Mutating a minibinder against an anti-sigma factor antagonist

The target was an anti-sigma factor antagonist from an Ignavibacteriales bacterium, or possibly one domain of it, and the binder was a 64-residue miniprotein. All structures and binding effects described here came from computation rather than measurement.

Target sequence: MHSDLLFDLEEFMTDVVDGIPTLTINIKYPSFKDINEFKNSLNNILCDYNKIIIDFSNCDFIDSVILGAVVIAHKQLQKQGGGILTITSPGKMRFLFGQTGIDRVIMNYDTKAEALESIRV

Starting binder sequence: SVVREEEHEIPLEDDLYWRVVIDTDEDGRKSLRLFRVGDDGETELFRTDDSERAELAADILLGN

Computed backbone of the complex, before any changes:
């Protein structure tokens, strides 16, 4: 349990289910060194989509400033009728979403299935 | 030598926003503080006195 990265997984993975992309963050402790690749991965998806799920369930902690990039992107997407949904596991990440106030404006779910179901309604 | 302070707001909801404070010292080095501001007052979320991190954080939060 000492690895900061999931073995043999890309740090940023993208898949599409039901026309909705998910960006999965396979970094346990995303930090300032990861921000450029995060932004590039996110922007790459947003060329073609105005709704996106960002899956933080493999993250134990993240800097509040990196979450700022999510907020800015969400606000841009809302201008296009879209937005960002997030997935977190319970614990420090869920607490951080509450502490920052992000969970007041960006919906947060326990699972990808729940996030996808929210879009269908 | 010039000391400069910038403040910026990032609205989240009607009663909730983030405030970004950027200080620049006389050598041009920056520091940054980030706050959540709401009905219940304000809470510091993040700070850095590392100029490289402060500049990167400002770019992230303020666009670009």
């Amino acid at each position: 349990m000492h690895s900061d990265l999931l073995f043999d997984l890309e740090e940023f993975m993208t898949d599409v289910v039901d026309g909705i992309p998910t960006l999965t963050i396979n970094i346990k402790y995303p930090s300032f060194k990861d921000i450029n690749e995060f932004k590039n991965s996110l922007n790459n998806i947003l060329c073609d989509y105005n709704k996106i799920i960002i899956d933080f369930s493999n993250c134990d902690f993240i800097d509040s400033v990196i979450l700022g990039a999510v907020v800015i992107a969400h606000k841009q997407l809302q201008k296009q009728g879209g937005g960002i949904l997030t997935i977190t596991s319970p614990g420090k990440m869920r607490f951080l979403f509450g502490q920052t106030g992000i969970d007041r404006v960006i919906m947060n779910y326990d699972t990808k299935a729940e996030a996808l179901e929210s879009i269908r309604v | 030598s010039v000391v400069r302070e910038e403040e910026h707001e990032i609205p989240l909801e009607d009663d909730l926003y983030w405030r970004v404070v950027i200080d620049t010292d006389e050598d041009g080095r920056k520091s940054l503080r980030l706050f959540r501001v709401g009905d219940d007052g304000e809470t510091e979320l993040f700070r850095t006195d590392d100029s490289e991190r402060a500049e990167l954080a400002a770019d992230i939060l303020l666009g670009n």

The site on the target was mostly helical. It offered hydrophobic side chains such as F32, I35, V65, V71 and V105, exposed backbone around Q99 and T100, and positive charges at K39, K75 and R104. The binder met it with four strands and a helix. Each trial mutated the parent sequence, meaning the best design so far, and was compared with it.

Trial 1 combined E13V and R36K and was predicted to improve binding. In the first strand, valine gave up the glutamate's salt bridge with target R104 but still packed against R104 and V105. In the third strand, lysine kept the arginine's hydrogen bond to the backbone of target Q99 and its contact with T100, and added packing on Q99. The salt bridge was evidently dispensable, though neither mutation could be credited alone. Both entered the parent sequence.

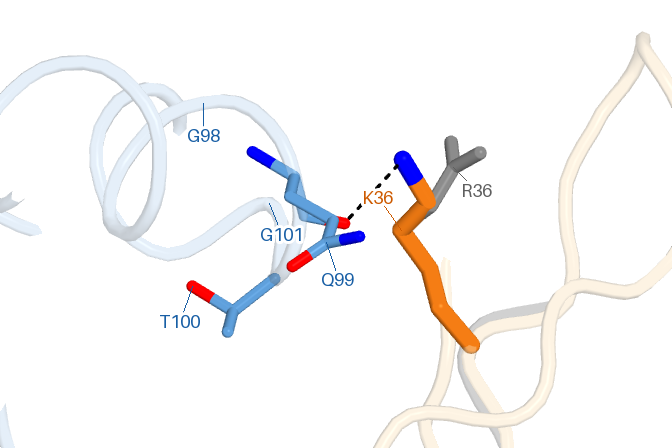
R36K beside target G98, Q99, T100 and G101, with the old side chain in gray, the new one in orange and target residues in blue. Throughout, dashed lines are the polar contacts of just the one model drawn; the text goes by what most predictions agree on, which may be fewer bonds.

In trial 2, D14N and L56S were predicted to impair binding severely. The loop residue D14 had only grazed target R104, and asparagine made no lasting contact. L56, in the helix, had covered target F32 and I35, while the small, polar serine engaged neither. Uncovering that hydrophobic patch was a plausible cost, as was losing a negative charge near R104.

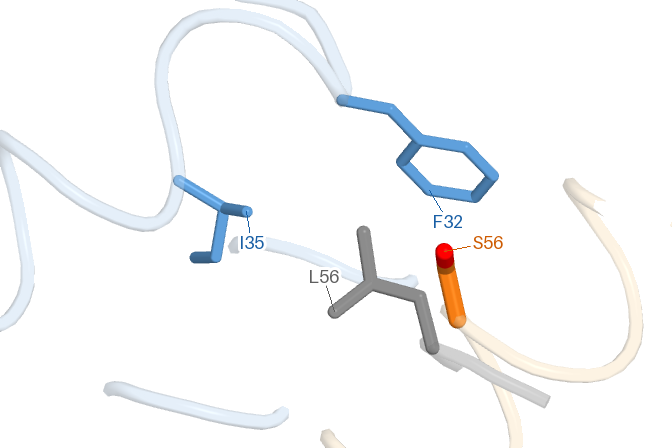
L56S with target F32 and I35.

Trial 3 tested L16I alone, which was predicted to be deleterious. Leucine in the second strand had rested against target R104, but isoleucine hardly reached it. The two are isomers, so shape probably mattered: leucine branches farther from the backbone, which may suit the arginine's long aliphatic stem.

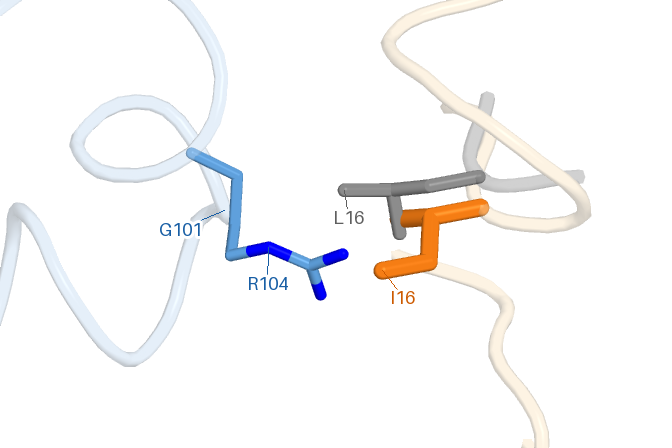
L16I with target G101 and R104.

The trial 4 variant, with L16G and A57F, was predicted to bind far worse. It could not be placed reliably on the target, so its contacts were unknown. Glycine removed the side chain that had met target R104, and phenylalanine may have been too large for the helix position where alanine sat against target F32 and V65.

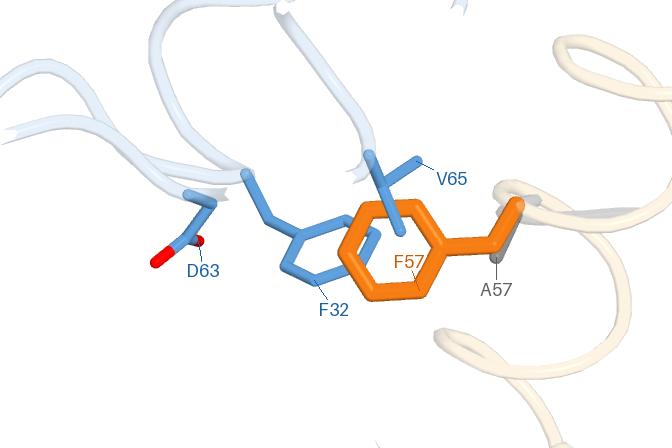
A57F, laid onto the earlier design's pose, with target F32, D63 and V65.

L12Y and I60A, in trial 5, were predicted to be strongly deleterious. Again no dependable complex emerged. In the parent sequence, L12 in the first strand touched target V105, and I60 in the helix touched target I35, V65 and A69. Tyrosine may have crowded the first spot, or alanine left the second underfilled.

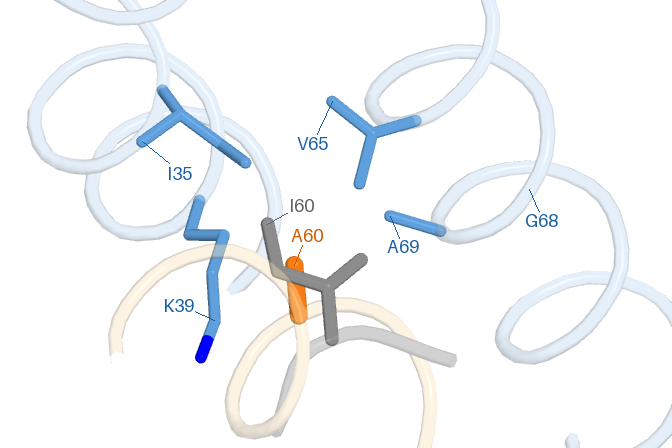
I60A with target I35, K39, V65, G68 and A69.

Trial 6 paired L16I with W18L, and binding was predicted to be much worse, with the binder's placement uncertain. W18, in the second strand, had lain against target G68, V71 and I102 and hydrogen-bonded to the backbone of T100. Leucine has neither the broad ring nor a side-chain donor. Since L16I alone had cost less, W18L probably deepened the loss.

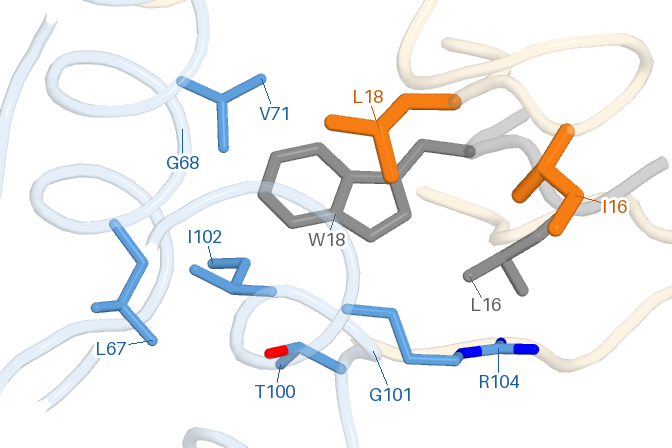
W18L and L16I with target L67, G68, V71, T100, G101, I102 and R104.

In trial 7, L16T and W18L were also predicted to impair binding greatly. The model settled on no clear arrangement. Threonine is shorter and more polar than the leucine that had met target R104, and it did not make up for the missing tryptophan.

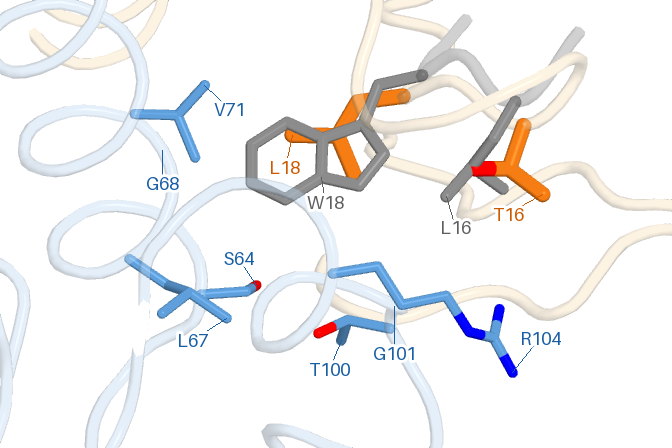
W18L and L16T with target S64, L67, G68, V71, T100, G101 and R104.

Trial 8 introduced V13L and I60L and was predicted to be deleterious. L13 kept the valine's contacts with target R104 and V105. L60 retained target I35 but traded V65 and A69 for K39, and binder W18 lost target V71. The altered fit at position 60 seemed the likelier cause, and a new salt bridge from binder D15 to target R104 did not offset the loss.

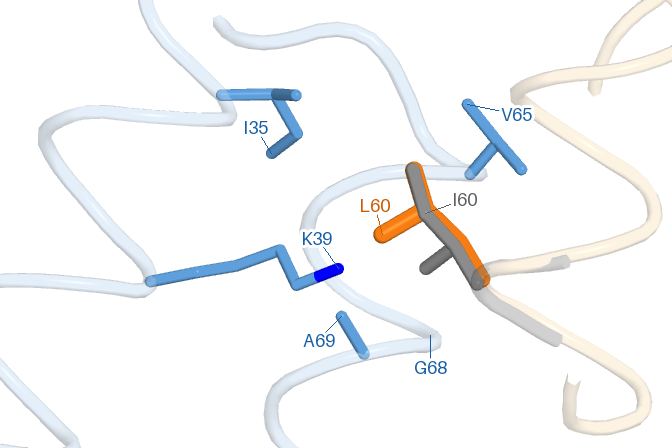
I60L with target I35, K39, V65, G68 and A69.

With P11D and L16K, trial 9 was predicted to bind far worse. Position 11, in the first strand, kept its hydrogen bond to target K75, which used the binder's backbone. K16, however, put a positive charge close to target R104, where leucine had packed. Repulsion was a likely explanation, although P11D was not tested separately.

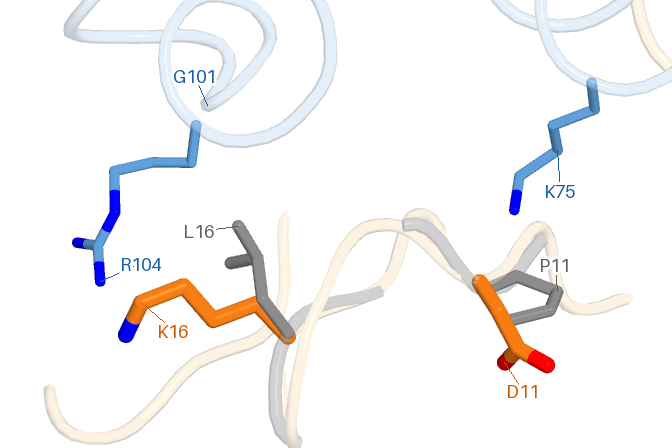
L16K and P11D with target K75, G101 and R104.

Trial 10 made L45I and F46V, both in the fourth strand, and was predicted to be neutral. Isoleucine kept target T100 but lost Q99, and valine touched target S64 in place of F32 and V65. New contacts elsewhere, including binder E52 on target F32 and binder L56 on target V65, may have compensated. The parent sequence stayed as it was.

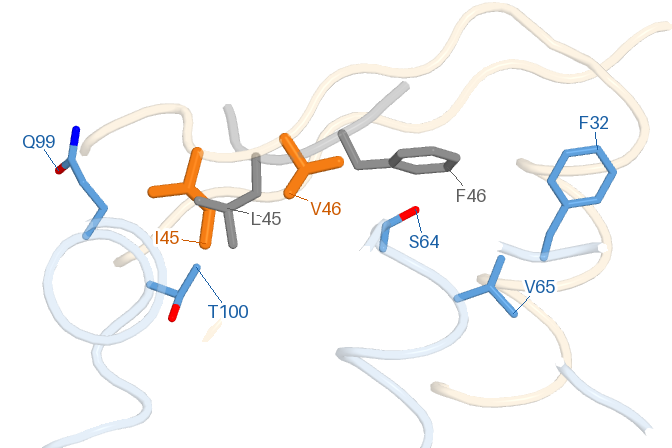
L45I and F46V with target F32, S64, V65, Q99 and T100.

L34I and K36L, the third-strand mutations of trial 11, were predicted to leave binding about the same. Position 34 only skimmed the target with either residue. L36 lost the lysine's hydrogen bond to the backbone of target Q99 and packed on T100 and G101, while the binder's first strand gained contacts with target V71, I72 and K75. Packing may have substituted for the polar contact. Neither mutation was kept.

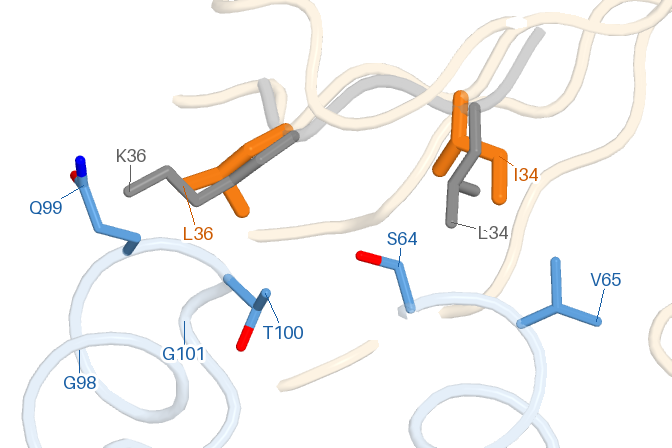
K36L and L34I with target S64, V65, G98, Q99, T100 and G101.

In trial 12, W18Y by itself was predicted to be highly deleterious. Tyrosine preserved the hydrogen bond to the backbone of target T100 and the contact with G68, but lost V71 and I102. A ring and a donor were therefore not enough, which suggested that tryptophan's wider hydrophobic face was needed.

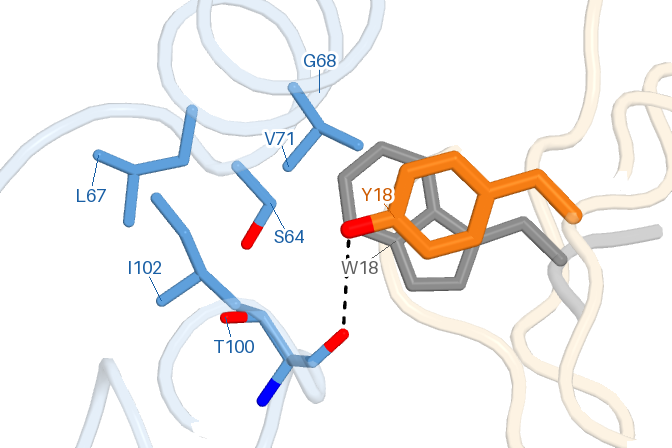
W18Y with target S64, L67, G68, V71, T100 and I102.

Trial 13 combined K36E and A57L and was predicted to impair binding sharply. No trustworthy bound structure resulted. Glutamate could not replace lysine as a donor to the backbone of target Q99, and leucine added bulk where alanine had fitted against target F32 and V65. Either change could have been responsible.

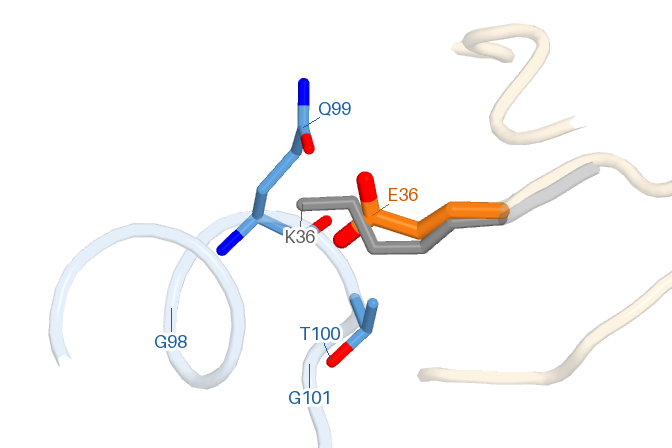
K36E, laid onto the earlier design's pose, with target G98, Q99, T100 and G101.

I60Y, in trial 14, was predicted to bind much worse. Tyrosine gained a hydrogen bond to target N36 and packed on I35 and K39, but left V65 and A69. As in the I60L variant, binder W18 also lost target V71. The ring was probably too long for the space that isoleucine had occupied.

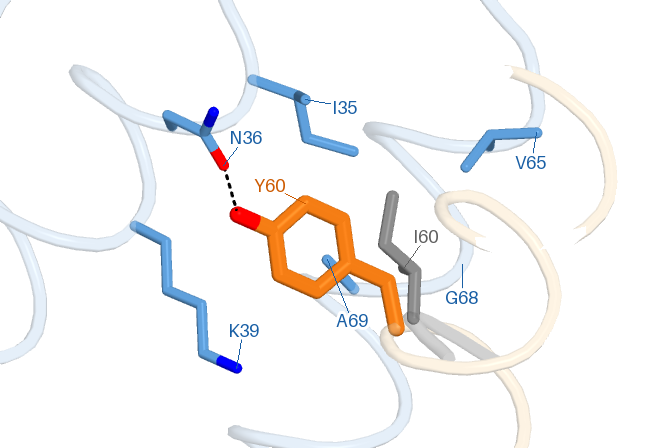
I60Y with target I35, N36, K39, V65, G68 and A69.

For trial 15, L16I and L45K were predicted to be very deleterious. The binding geometry was unresolved. The drop exceeded that of L16I alone, pointing to an added cost from L45K. Lysine put a charge near binder K36, where leucine had covered target Q99 and T100, and may have been poorly accommodated there.

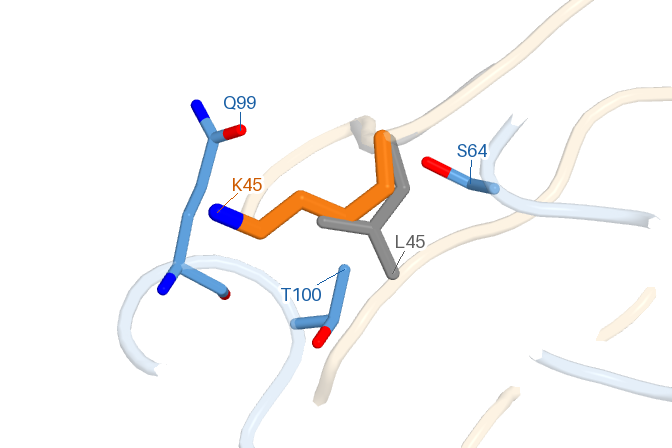
L45K, laid onto the earlier design's pose, with target S64, Q99 and T100.

Trial 16 brought together W18L and G38F, and the variant was predicted to bind far worse. It too lacked a reliable position on the target. G38 sat in a loop with no consistent target contact, so losing the tryptophan's packing and hydrogen bond was the simpler explanation, though phenylalanine could also have strained the loop.

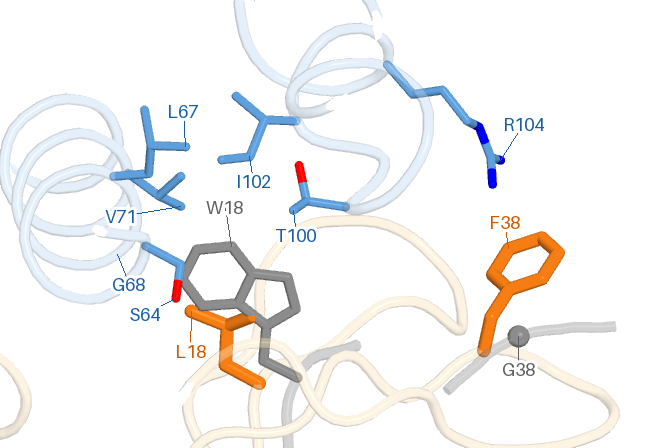
W18L and G38F with target S64, L67, G68, V71, T100, I102 and R104.

In trial 17, L45F alone was predicted to be beneficial. Phenylalanine covered target Q99 and T100, as leucine had. Binder K36 gained a hydrogen bond to the backbone of target G98, and binder R53 formed a salt bridge with target D63, while binder F46 and A57 moved off target F32. The broader ring may have seated the sheet more snugly. L45F joined the parent sequence.

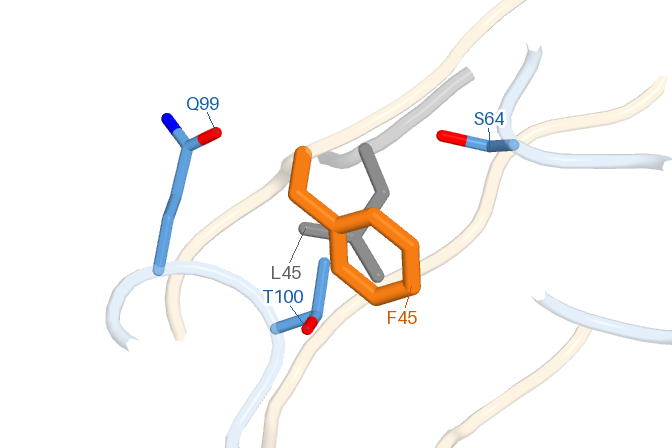
L45F with target S64, Q99 and T100.

Trial 18 tested L56Q, which was predicted to impair binding. Leucine had packed on target F32 and I35, whereas glutamine only brushed those residues and N36. Together with the earlier serine variant, this suggested that the patch favored a hydrophobic partner.

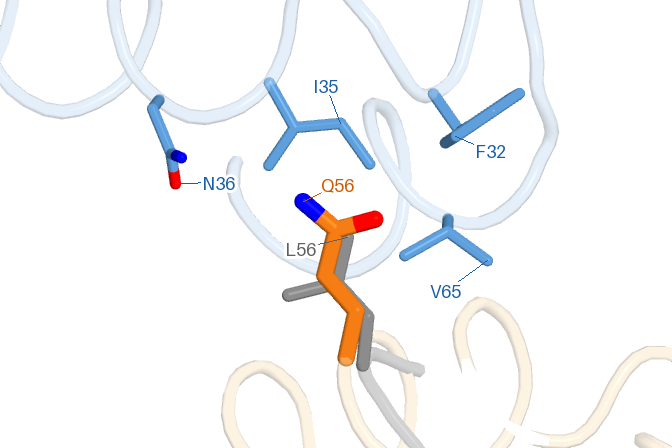
L56Q with target F32, I35, N36 and V65.

F46Y and I60T, in trial 19, were predicted to improve binding. Tyrosine kept the phenylalanine's contacts with target S64 and V65. Threonine gave up target I35 but retained A69, regained V65, and both packed against and hydrogen-bonded to K39. It branches at the beta carbon like isoleucine, so it may have preserved a compact fit while adding a useful hydroxyl. The two mutations were not separated, and both were kept.

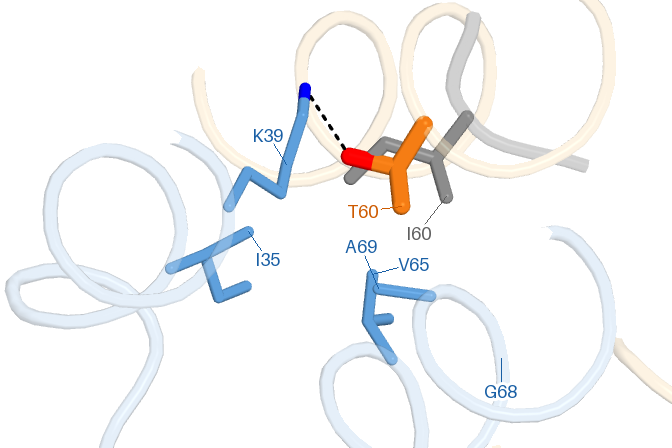
I60T with target I35, K39, V65, G68 and A69.

That variant was the best design overall. It carried E13V, R36K, L45F, F46Y and I60T, and was predicted to bind far better than the starting binder, with a confidently modelled interface.

Final binder sequence: SVVREEEHEIPLVDDLYWRVVIDTDEDGRKSLRLFKVGDDGETEFYRTDDSERAELAADTLLGN

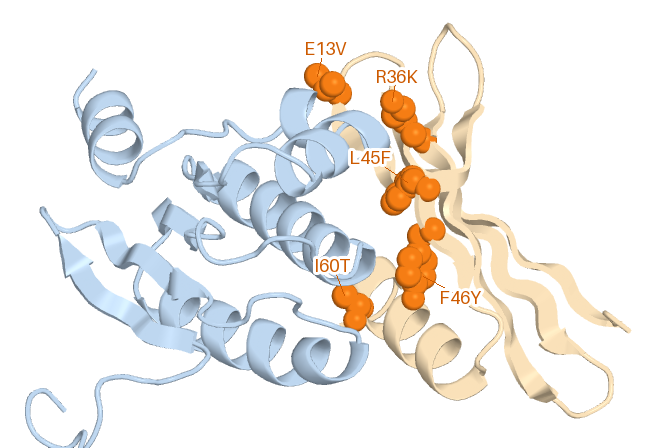
The final complex, with the target in pale blue, the binder in pale orange and side chains that differ from the start as orange spheres.

For this target, the predictions favored tryptophan at binder position 18, covering target G68 and V71 and bonding to the backbone of T100. They favored leucine at 16 against target R104, phenylalanine at 45 over target Q99 and T100, and leucine at 56 beside target I35. The best design also used valine at 13 against target R104 and V105, lysine at 36 for the backbone of target G98 and Q99, and tyrosine at 46 on target S64 and V65, although 36 and 46 appeared more tolerant. Near target V65, small or compact residues did best: alanine at 57, and isoleucine or threonine at 60.

The predictions argued against smaller side chains at 18, polar ones at 56 and a large ring at 60. With less certainty, because these came in paired mutations, they also disfavored bulk at 57, a negative charge at 36 and a positive charge at 16 or 45.